The target was a ferrous iron transporter FeoA-like domain-containing protein from Alteromonadales.

Target sequence: MTVWDIPSKKSASIQSLCTSMHSDVAIRLQEMGFEEGQLITCIKRTAFNGPTVIQLGDCIYSLEQSVANHVNVNPI

Starting antibody Fv, with each chain numbered sequentially: VH: QVQLQQSGAELMKPGASVKISCKATGYTDSSLYMEWVKQRPGHGLEWIGEIDLSDGDTNYNEKFKGKATFTADTSSNTAYMQLSSLTSEDSAVYYCARLVILGNDQALYWGQGTSVTVSS VL: DIKMTQSPSSMYASLGERVTITCKASQDISSYLSWFQQKPGKSPKTLIYRASNLMDGVPSRFSGSGSGQDYSLTISSLEYEDMGIYYCLQLDKYPGTFGSGTKLEIK

Co-folded model of the target and the binder:
């Protein structure tokens, strides 16, 4: 299960960043707080292959599928 | 199981405005996008735009900006489309369709259609 | 705007025949394509979403395939109730765009 799979208004716990992710992207996500055990919530799914809007801590991010699909999560 | 009920047929004069309603029942919490589509005989189907019933966010086909205006009443799960400055080109059947989004999947559930006829 | 080129525009087929309808997009739409059927005087009914996924309640004789720019709808064995007009719709990029339709008639 990845961040891309989280339904609107639902939460999951971050498990890991996919090892195939480019290292620069992975470092940036870790700096933003994408760490194992962090609660992540899907605020909204957008239409037309749009980004997922998520909340991590106090911050709201828009993640394209190419990024969100490489962040592994555990269902809560 | 999503069901959509549109308002009834309208006979309108040129220059008037008309407001079409689309009520969703059997709603789930997964997605609240409502799509609007125009169908004229011999002209196929055209996407007018969409409204997110949960926050009022809209996207319009550039072709219909200034012609169509979307609003919503989230307490009743009802979307509205207003067509302004009606001409004979606006005579068509108008559909609403609910877009359900899960991961990569996007599925449409269609309303019954609303016929608008513009005559002098 | 993404142009959807649908073919054929109309066709006649016999009961029990295999029928294939195609849509070509002017650019890659990443399988964000729906197929729907419209019978005379009726509203559209979605058959296939995301190129290949069958909607609940749609007979298994319907299938969708394709990727990138090229997509197909197949009816494995034509039934009398399958007569109508078939459309594709891309939902990858704004504005959403439709194919011109395929009228399917039974001879």
């Amino acid at each position: 299960m990845t961040v891309w799979d989280i339904p609107s208004k639902k939460s999951a716990s971050i498990q890991s960043l996919c090892t195939s992710m480019h290292s620069d992207v992975a470092i940036r996500l870790q700096e933003m707080g994408f760490e194992e055990g962090q609660l992540i919530t899907c605020i909204k799914r957008t239409a037309f292959n749009g980004p997922t809007v998520i909340q991590l801590g106090d911050c709201i991010y828009s993640l394209e599928q190419s990024v969100a699909n490489h962040v592994n999560v555990n269902p809560i | 199981q999503v069901q959509l009920q549109q308002s009834g047929a309208e006979l309108m004069k040129p220059g008037a405005s008309v407001k079409i309603s689309c009520k969703a029942t059997g709603y789930t919490d997964s997605s609240l996008y409502m799509e609007w589509v125009k169908q004229r005989p011999g002209h196929g189907l055209e996407w007018i735009g969409e409204i997110d019933l949960s926050d009022g966010d809209t996207n319009y086909n550039e072709k219909f900006k200034g012609k169509a205006t979307f609003t919503a009443d989230t307490s009743s799960n009802t979307a509205y489309m207003q067509l302004s400055s009606l001409t004979s080109e606006d005579s068509a059947v108008y559909y609403c369709a609910r877009l359900v989004i899960l991961g990569n999947d996007q599925a449409l559930y269609w309303g019954q259609g609303t016929s608008v006829t513009v005559s002098s | 705007d993404i142009k959807m080129t649908q073919s054929p525009s109309s066709m006649y087929a016999s009961l029990g025949e295999r029928v294939t309808i195609t849509c070509k997009a002017s650019q890659d739409i990443s399988s964000y394509l729906s197929w729907f059927q419209q019978k005379p005087g009726k509203s559209p009914k979605t058959l296939i979403y995301r190129a290949s996924n069958l909607m609940d309640g749609v007979p298994s004789r319907f299938s969708g395939s394709g990727s990138g720019q090229d997509y197909s709808l197949t009816i494995s064995s034509l039934e009398y109730e399958d007569m109508g007009i078939y459309y594709c719709l891309q939902l990858d990029k704004y504005p959403g765009t439709f194919g011109s339709g395929t009228k399917l008639e039974i001879k």

All structures and effects described here came from computer prediction, and none was confirmed by experiment.

The first mutant was heavy Glu50→Thr + Leu102→Tyr. Framing different parts of the site, Glu50 in CDR-H2 had rested against target Phe48, and Leu102 in CDR-H3 against target Pro7. Predicted binding dropped. No reliable pose emerged, so the cause remained open.

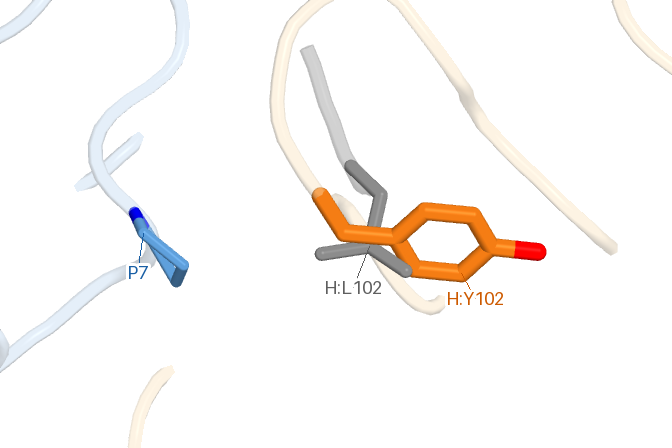
Heavy Leu102→Tyr beside target Pro7, with the old side chain gray, the new one orange and target residues blue. Here and below, any dashes link polar atoms that lie close in one sampled model; only those that persist from model to model count as bonds in the text.

Next came heavy Tyr33→Phe + Ile101→Ala + light Tyr32→Phe + Leu91→Ile. Heavy Tyr33 had lain against target Thr46 and Ala47, and Ile101 against target Arg45 and Ala47. Light Tyr32 had hydrogen-bonded to target Asn49, while Leu91 touched target Phe48. Applied to the incumbent, these mutations strongly disfavored modelled binding. The complex could not be placed confidently; losing hydroxyls and nonpolar bulk together may have been too costly.

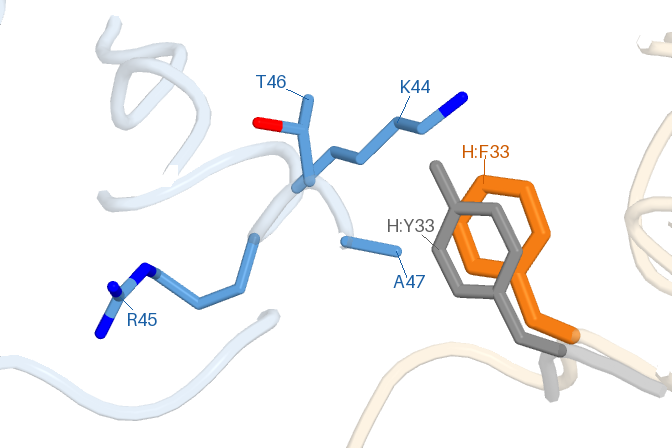
Heavy Tyr33→Phe, overlaid on the earlier pose, with target Lys44, Arg45, Thr46 and Ala47.

Heavy Glu50→Phe + Gly103→Tyr replaced the glutamate beside target Phe48 and a CDR-H3 glycine whose backbone hydrogen-bonded to target Arg45. This form was predicted to perform far worse than the incumbent. Its pose was uncertain, but a ring at a glycine's position could plausibly have obstructed that close backbone approach.

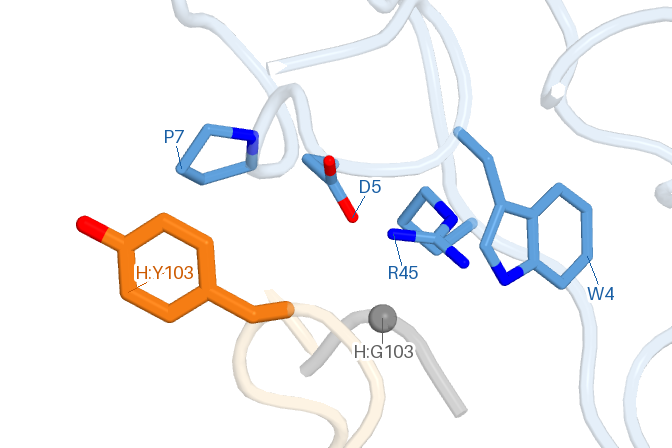
Heavy Gly103→Tyr near target Trp4, Asp5, Pro7 and Arg45.

Heavy Leu102→Val + light Leu91→Tyr altered the leucines that met target Pro7 and Phe48, respectively. Computed binding was judged much poorer than the incumbent's. With no dependable structure, it was unclear whether the shorter valine or the bulkier tyrosine was responsible.

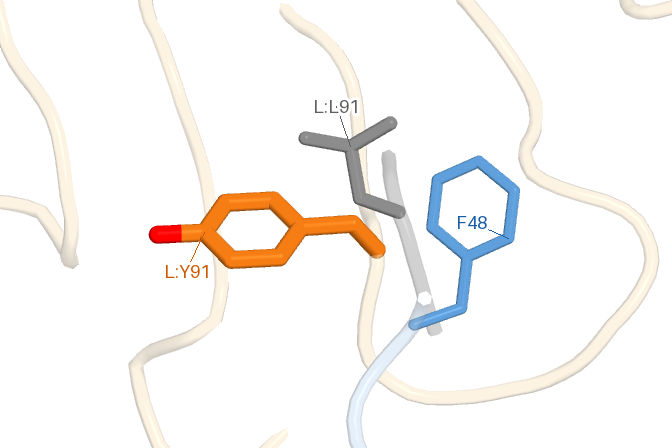
Light Leu91→Tyr beside target Phe48.

Heavy Leu102→Ile + light Leu91→Phe + Lys93→Tyr changed the same leucines, plus a CDR-L3 lysine that only grazed target Phe48 and Asn49. The predicted interaction lost a great deal of strength, and no pose was trustworthy. Both leucine positions had stayed hydrophobic, which suggested that shape might matter as well.

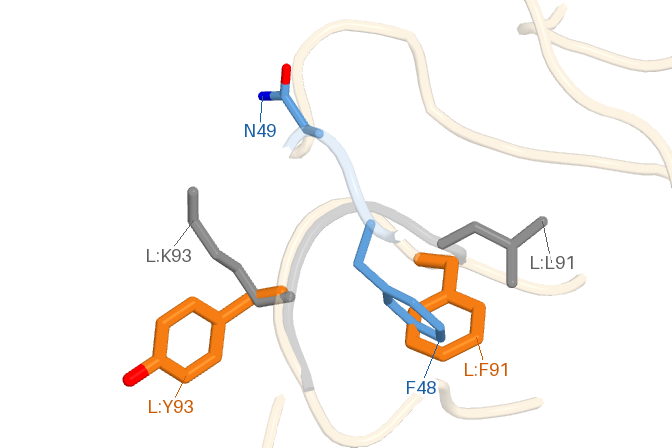
Light Leu91→Phe + Lys93→Tyr, overlaid on the earlier pose, with target Phe48 and Asn49.

In heavy Ser30→Leu + Asn104→Val + light Tyr94→Trp, the serine had brushed target Ser8, the asparagine had hydrogen-bonded to target Trp4 and Gln65, and the tyrosine had leaned on target Phe48. The prediction classed this mutant as affinity-reducing. Light Trp94 still met Phe48, but heavy Leu30 only skimmed target Pro7 and Ser8, and Val104 only skimmed target Trp4 and Asp5. Valine's side chain cannot form hydrogen bonds, a likely part of the cost.

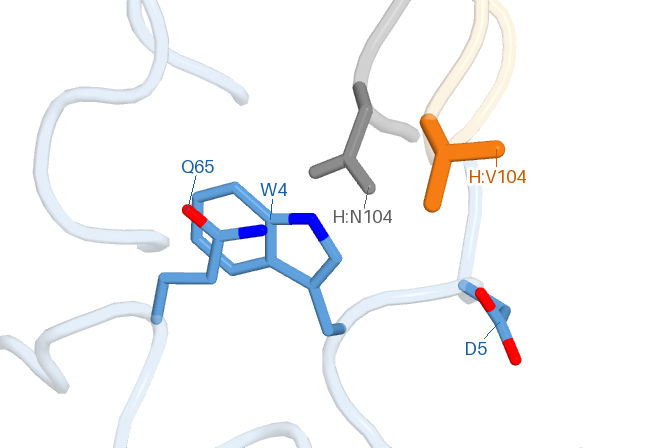
Heavy Asn104→Val with target Trp4, Asp5 and Gln65.

Heavy Asn104→Leu + light Tyr32→Gln + Lys93→Trp replaced the partner of target Trp4 and Gln65, the ring against target Asn49, and the lysine at the edge of target Phe48. Expected binding fell. No firm pose was obtained, though the result again fitted a preference for a polar side chain at heavy 104.

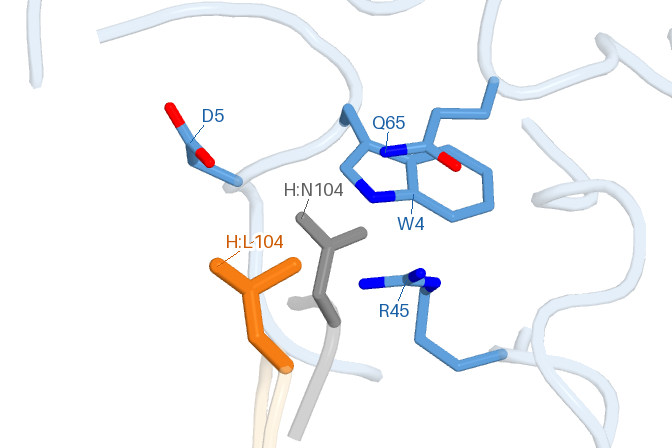
Heavy Asn104→Leu near target Trp4, Asp5, Arg45 and Gln65.

Heavy Ser30→Leu + light Leu91→Phe + Tyr94→Leu + Gly96→Lys mostly affected CDR-L3, where Leu91 and Tyr94 pressed on target Phe48 and Gly96 lay just within its reach; heavy Ser30 had grazed target Ser8. The mutations heavily disfavored predicted binding. The pose was unresolved, but a reshaped pocket with an added charge may have suited the phenyl ring poorly.

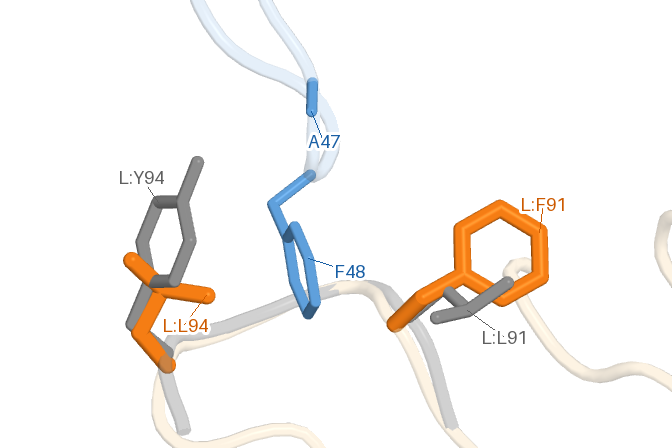
Light Leu91→Phe + Tyr94→Leu, overlaid on the earlier pose, with target Ala47 and Phe48.

In heavy Ser31→Asp + Leu32→Ser + Asn104→Asp + light Ser30→Gly, only Asn104 had held steady contacts, with target Trp4 and Gln65. This form performed better in the prediction and became the incumbent. Heavy Asp31 in CDR-H1 formed a salt bridge with target Lys9, hydrogen-bonded to target Ser8 and the Arg45 backbone, and lay against target Lys44. Heavy Asp104 kept the Trp4 bond and paired with Arg45, while Ile101 gained contact with target Thr46. Heavy Ser32 and light Gly30 made no lasting contact. Acids plausibly suited this basic surface, although no mutation was isolated.

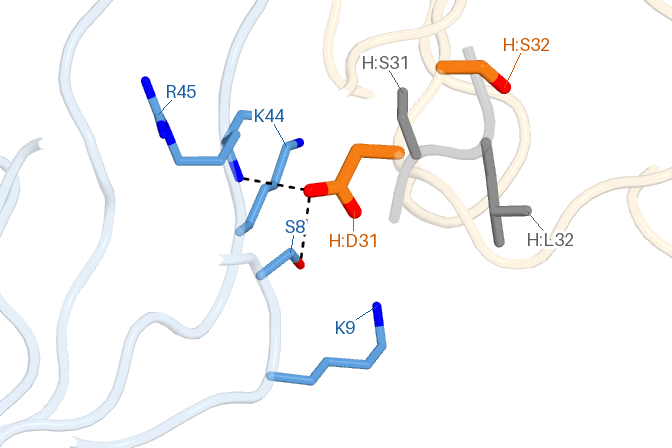
Heavy Ser31→Asp + Leu32→Ser with target Ser8, Lys9, Lys44 and Arg45.

Heavy Asp31→Ser + Asp104→Asn + light Tyr94→Pro + Gly96→Ala removed the acids paired with target Lys9 and Arg45. Light Tyr94 had touched target Phe48 and bonded to the target Ala47 backbone, and Gly96 had grazed Phe48. Computed binding was judged about equivalent, and the incumbent stayed. Heavy Ser31 touched target Lys44, Asn104 bonded to target Trp4 and Gln65, and Leu102 regained target Pro7, while Tyr33 lost a bond to Lys44. Light Pro94 and Ala96 met Phe48 as Leu91 left it. Either the new packing offset the lost salt bridges, or those had contributed little.

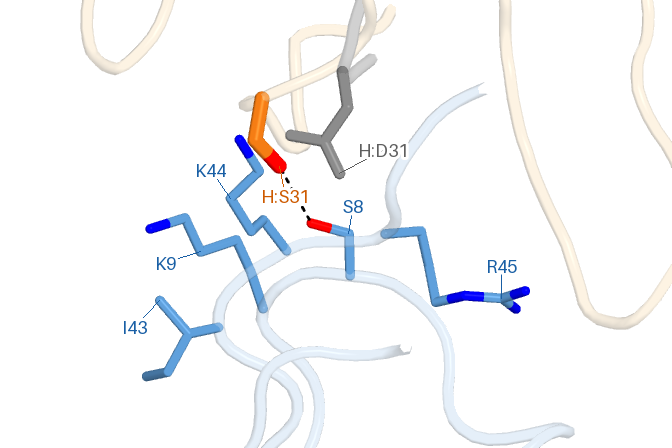
Heavy Asp31→Ser with target Ser8, Lys9, Ile43, Lys44 and Arg45.

Heavy Val100→Ile + light Asp92→Tyr changed a CDR-H3 residue with no steady contact and a CDR-L3 residue hydrogen-bonded to target Asn49. The modelled interaction gained strength, making this the incumbent. Light Tyr92 lay against Asn49 and bonded to it backbone to backbone, while heavy Ile100 stayed off the target. Light Tyr32 lost its Asn49 bond but, along with heavy Gln106, reached target Phe48, and heavy Leu99 met target Ala47. Closer packing around this target loop may have explained the gain.

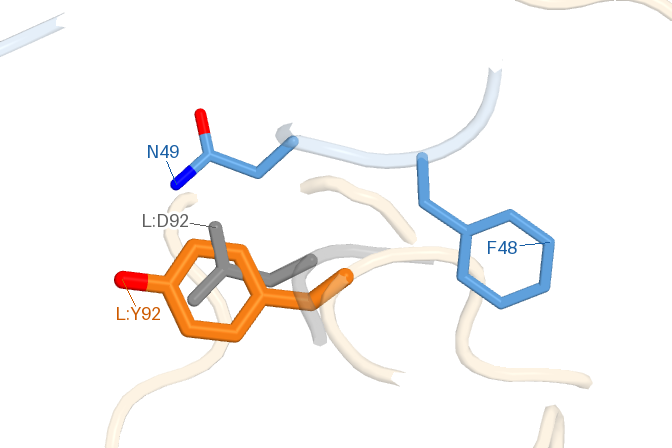
Light Asp92→Tyr beside target Phe48 and Asn49.

Heavy Asp55→Ser + Asp57→Lys + light Leu91→Ile + Tyr94→Asp replaced CDR-H2 acids salt-bridged to target Lys44 and CDR-L3 residues lining target Phe48. The mutant was classed as strongly affinity-reducing in the prediction. No credible pose resulted; a lysine facing a lysine and an acid beside a phenyl ring were both probably unfavorable.

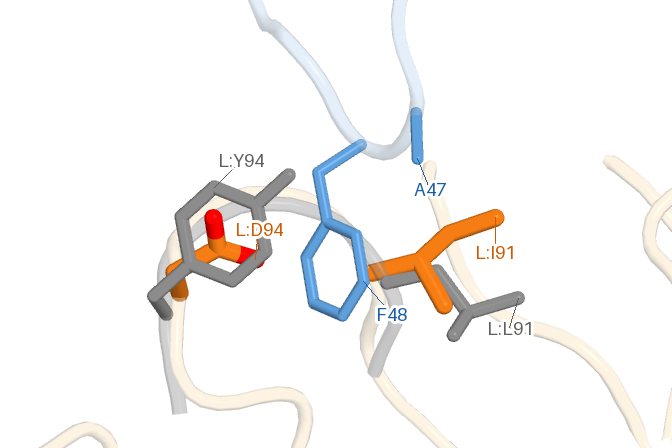
Light Leu91→Ile + Tyr94→Asp, overlaid on the earlier pose, with target Ala47 and Phe48.

Light Tyr32→Pro + Leu91→Phe altered two neighbors of target Phe48, the tyrosine also touching target Asn49. Predicted binding dropped sharply, with no settled pose. Proline may have distorted CDR-L1, and replacing Leu91 had once more coincided with a large loss.

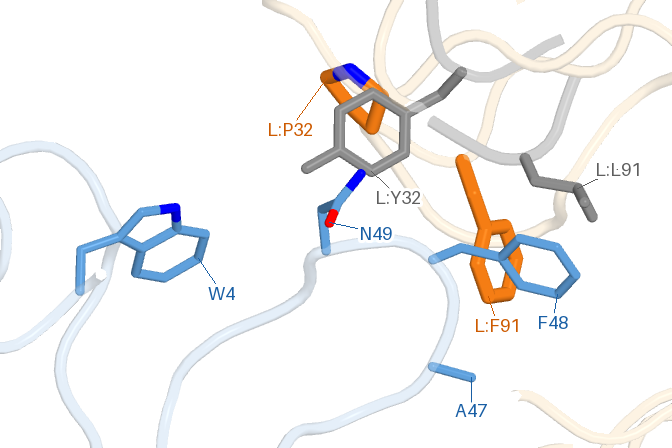
Light Tyr32→Pro + Leu91→Phe near target Trp4, Ala47, Phe48 and Asn49.

In heavy Tyr33→Phe + Asp55→Asn + light Tyr92→Gln + Gly96→Ala, both heavy residues had bonded to target Lys44, light Tyr92 had held target Asn49, and Gly96 had skimmed target Phe48. These mutations greatly disfavored computed binding. Heavy Phe33 kept the tyrosine's packing on target Thr46 and Ala47 but lacked its hydroxyl, Asn55 scarcely reached Lys44, and heavy Asp57 and Asp31 lost their salt bridges. Light Gln92 bonded to Asn49, Ala96 met Phe48 and heavy Ser54 bonded to Lys44, apparently without compensating. The weakened network around Lys44 was a likely cause.

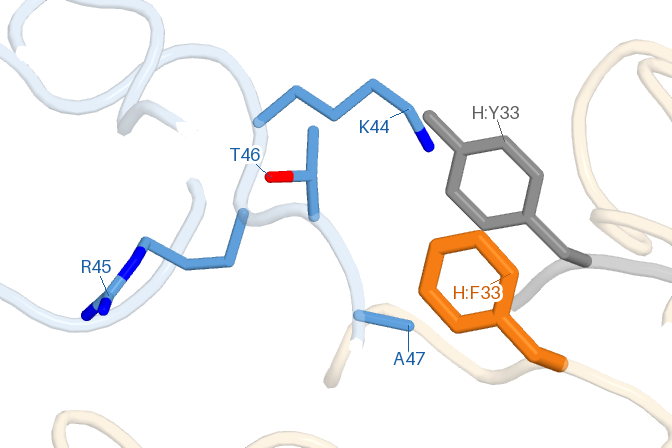
Heavy Tyr33→Phe with target Lys44, Arg45, Thr46 and Ala47.

Heavy Asp29→Ser + Ala107→Ile + light Tyr92→Asn changed two heavy residues without stable contacts and the tyrosine against target Asn49. This form was predicted to outperform the incumbent and replaced it. Light Asn92 hydrogen-bonded to Asn49, heavy Ser29 brushed target Ser8, and Ile107 made no steady contact. In CDR-H3, Leu102 regained target Pro7, the Gly103 backbone bonded to target Trp4, and Asp104 bonded to target Gln65. Heavy Asp31 let go of target Lys44 and Arg45, and Gln106 stopped packing against target Phe48. A reseated CDR-H3 may have helped, but the credit could not be divided.

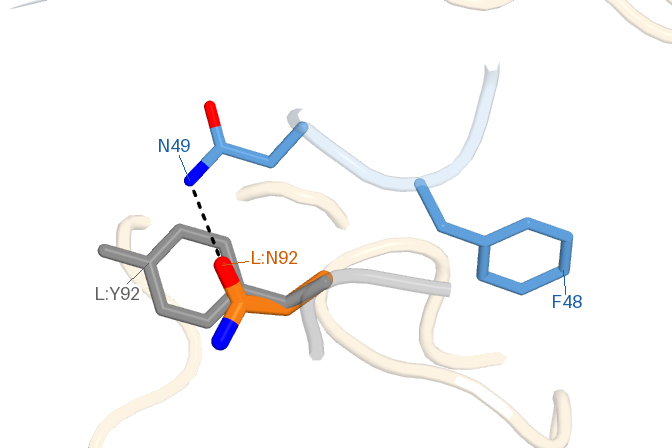
Light Tyr92→Asn beside target Phe48 and Asn49.

That mutant was the best overall, with far better predicted binding than the start and a moderately confident interface. It carried heavy Asp29→Ser + Ser31→Asp + Leu32→Ser + Val100→Ile + Asn104→Asp + Ala107→Ile + light Ser30→Gly + Asp92→Asn.

Final sequence: VH: QVQLQQSGAELMKPGASVKISCKATGYTSSDSYMEWVKQRPGHGLEWIGEIDLSDGDTNYNEKFKGKATFTADTSSNTAYMQLSSLTSEDSAVYYCARLIILGDDQILYWGQGTSVTVSS VL: DIKMTQSPSSMYASLGERVTITCKASQDIGSYLSWFQQKPGKSPKTLIYRASNLMDGVPSRFSGSGSGQDYSLTISSLEYEDMGIYYCLQLNKYPGTFGSGTKLEIK

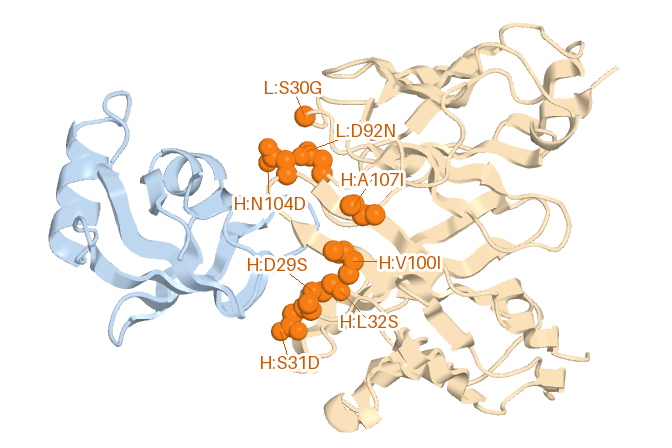
The whole final complex, with the target pale blue, the binder pale orange and side chains differing from the start as orange spheres.

Although mutations were never tested singly, the predictions favored a consistent arrangement. Target Lys44, on a strand, was best met by heavy Asp52, Asp55 and Asp57 and the Tyr33 hydroxyl. The target loop at Ala47 and Phe48 suited nonpolar and aromatic packing from heavy Tyr33, Trp47, Leu99 and Ile101 and light Leu91 and Tyr94. Target Asn49 was served by light Tyr32 and by Asn or Tyr at light 92. The helical target residues Trp4 and Gln65 favored Asp or Asn at heavy 104, next to a close-fitting Gly103 and with Leu102 on target Pro7. Heavy Asp31 fitted near target Lys9 but did not appear essential.

The predictions argued against removing acids around target Lys44, introducing new charges beside target Phe48, making heavy 104 hydrophobic, or replacing heavy Glu50, Tyr33, Leu102 or light Tyr32. Above all, they favored keeping light Leu91, since every mutant that changed it fared far worse.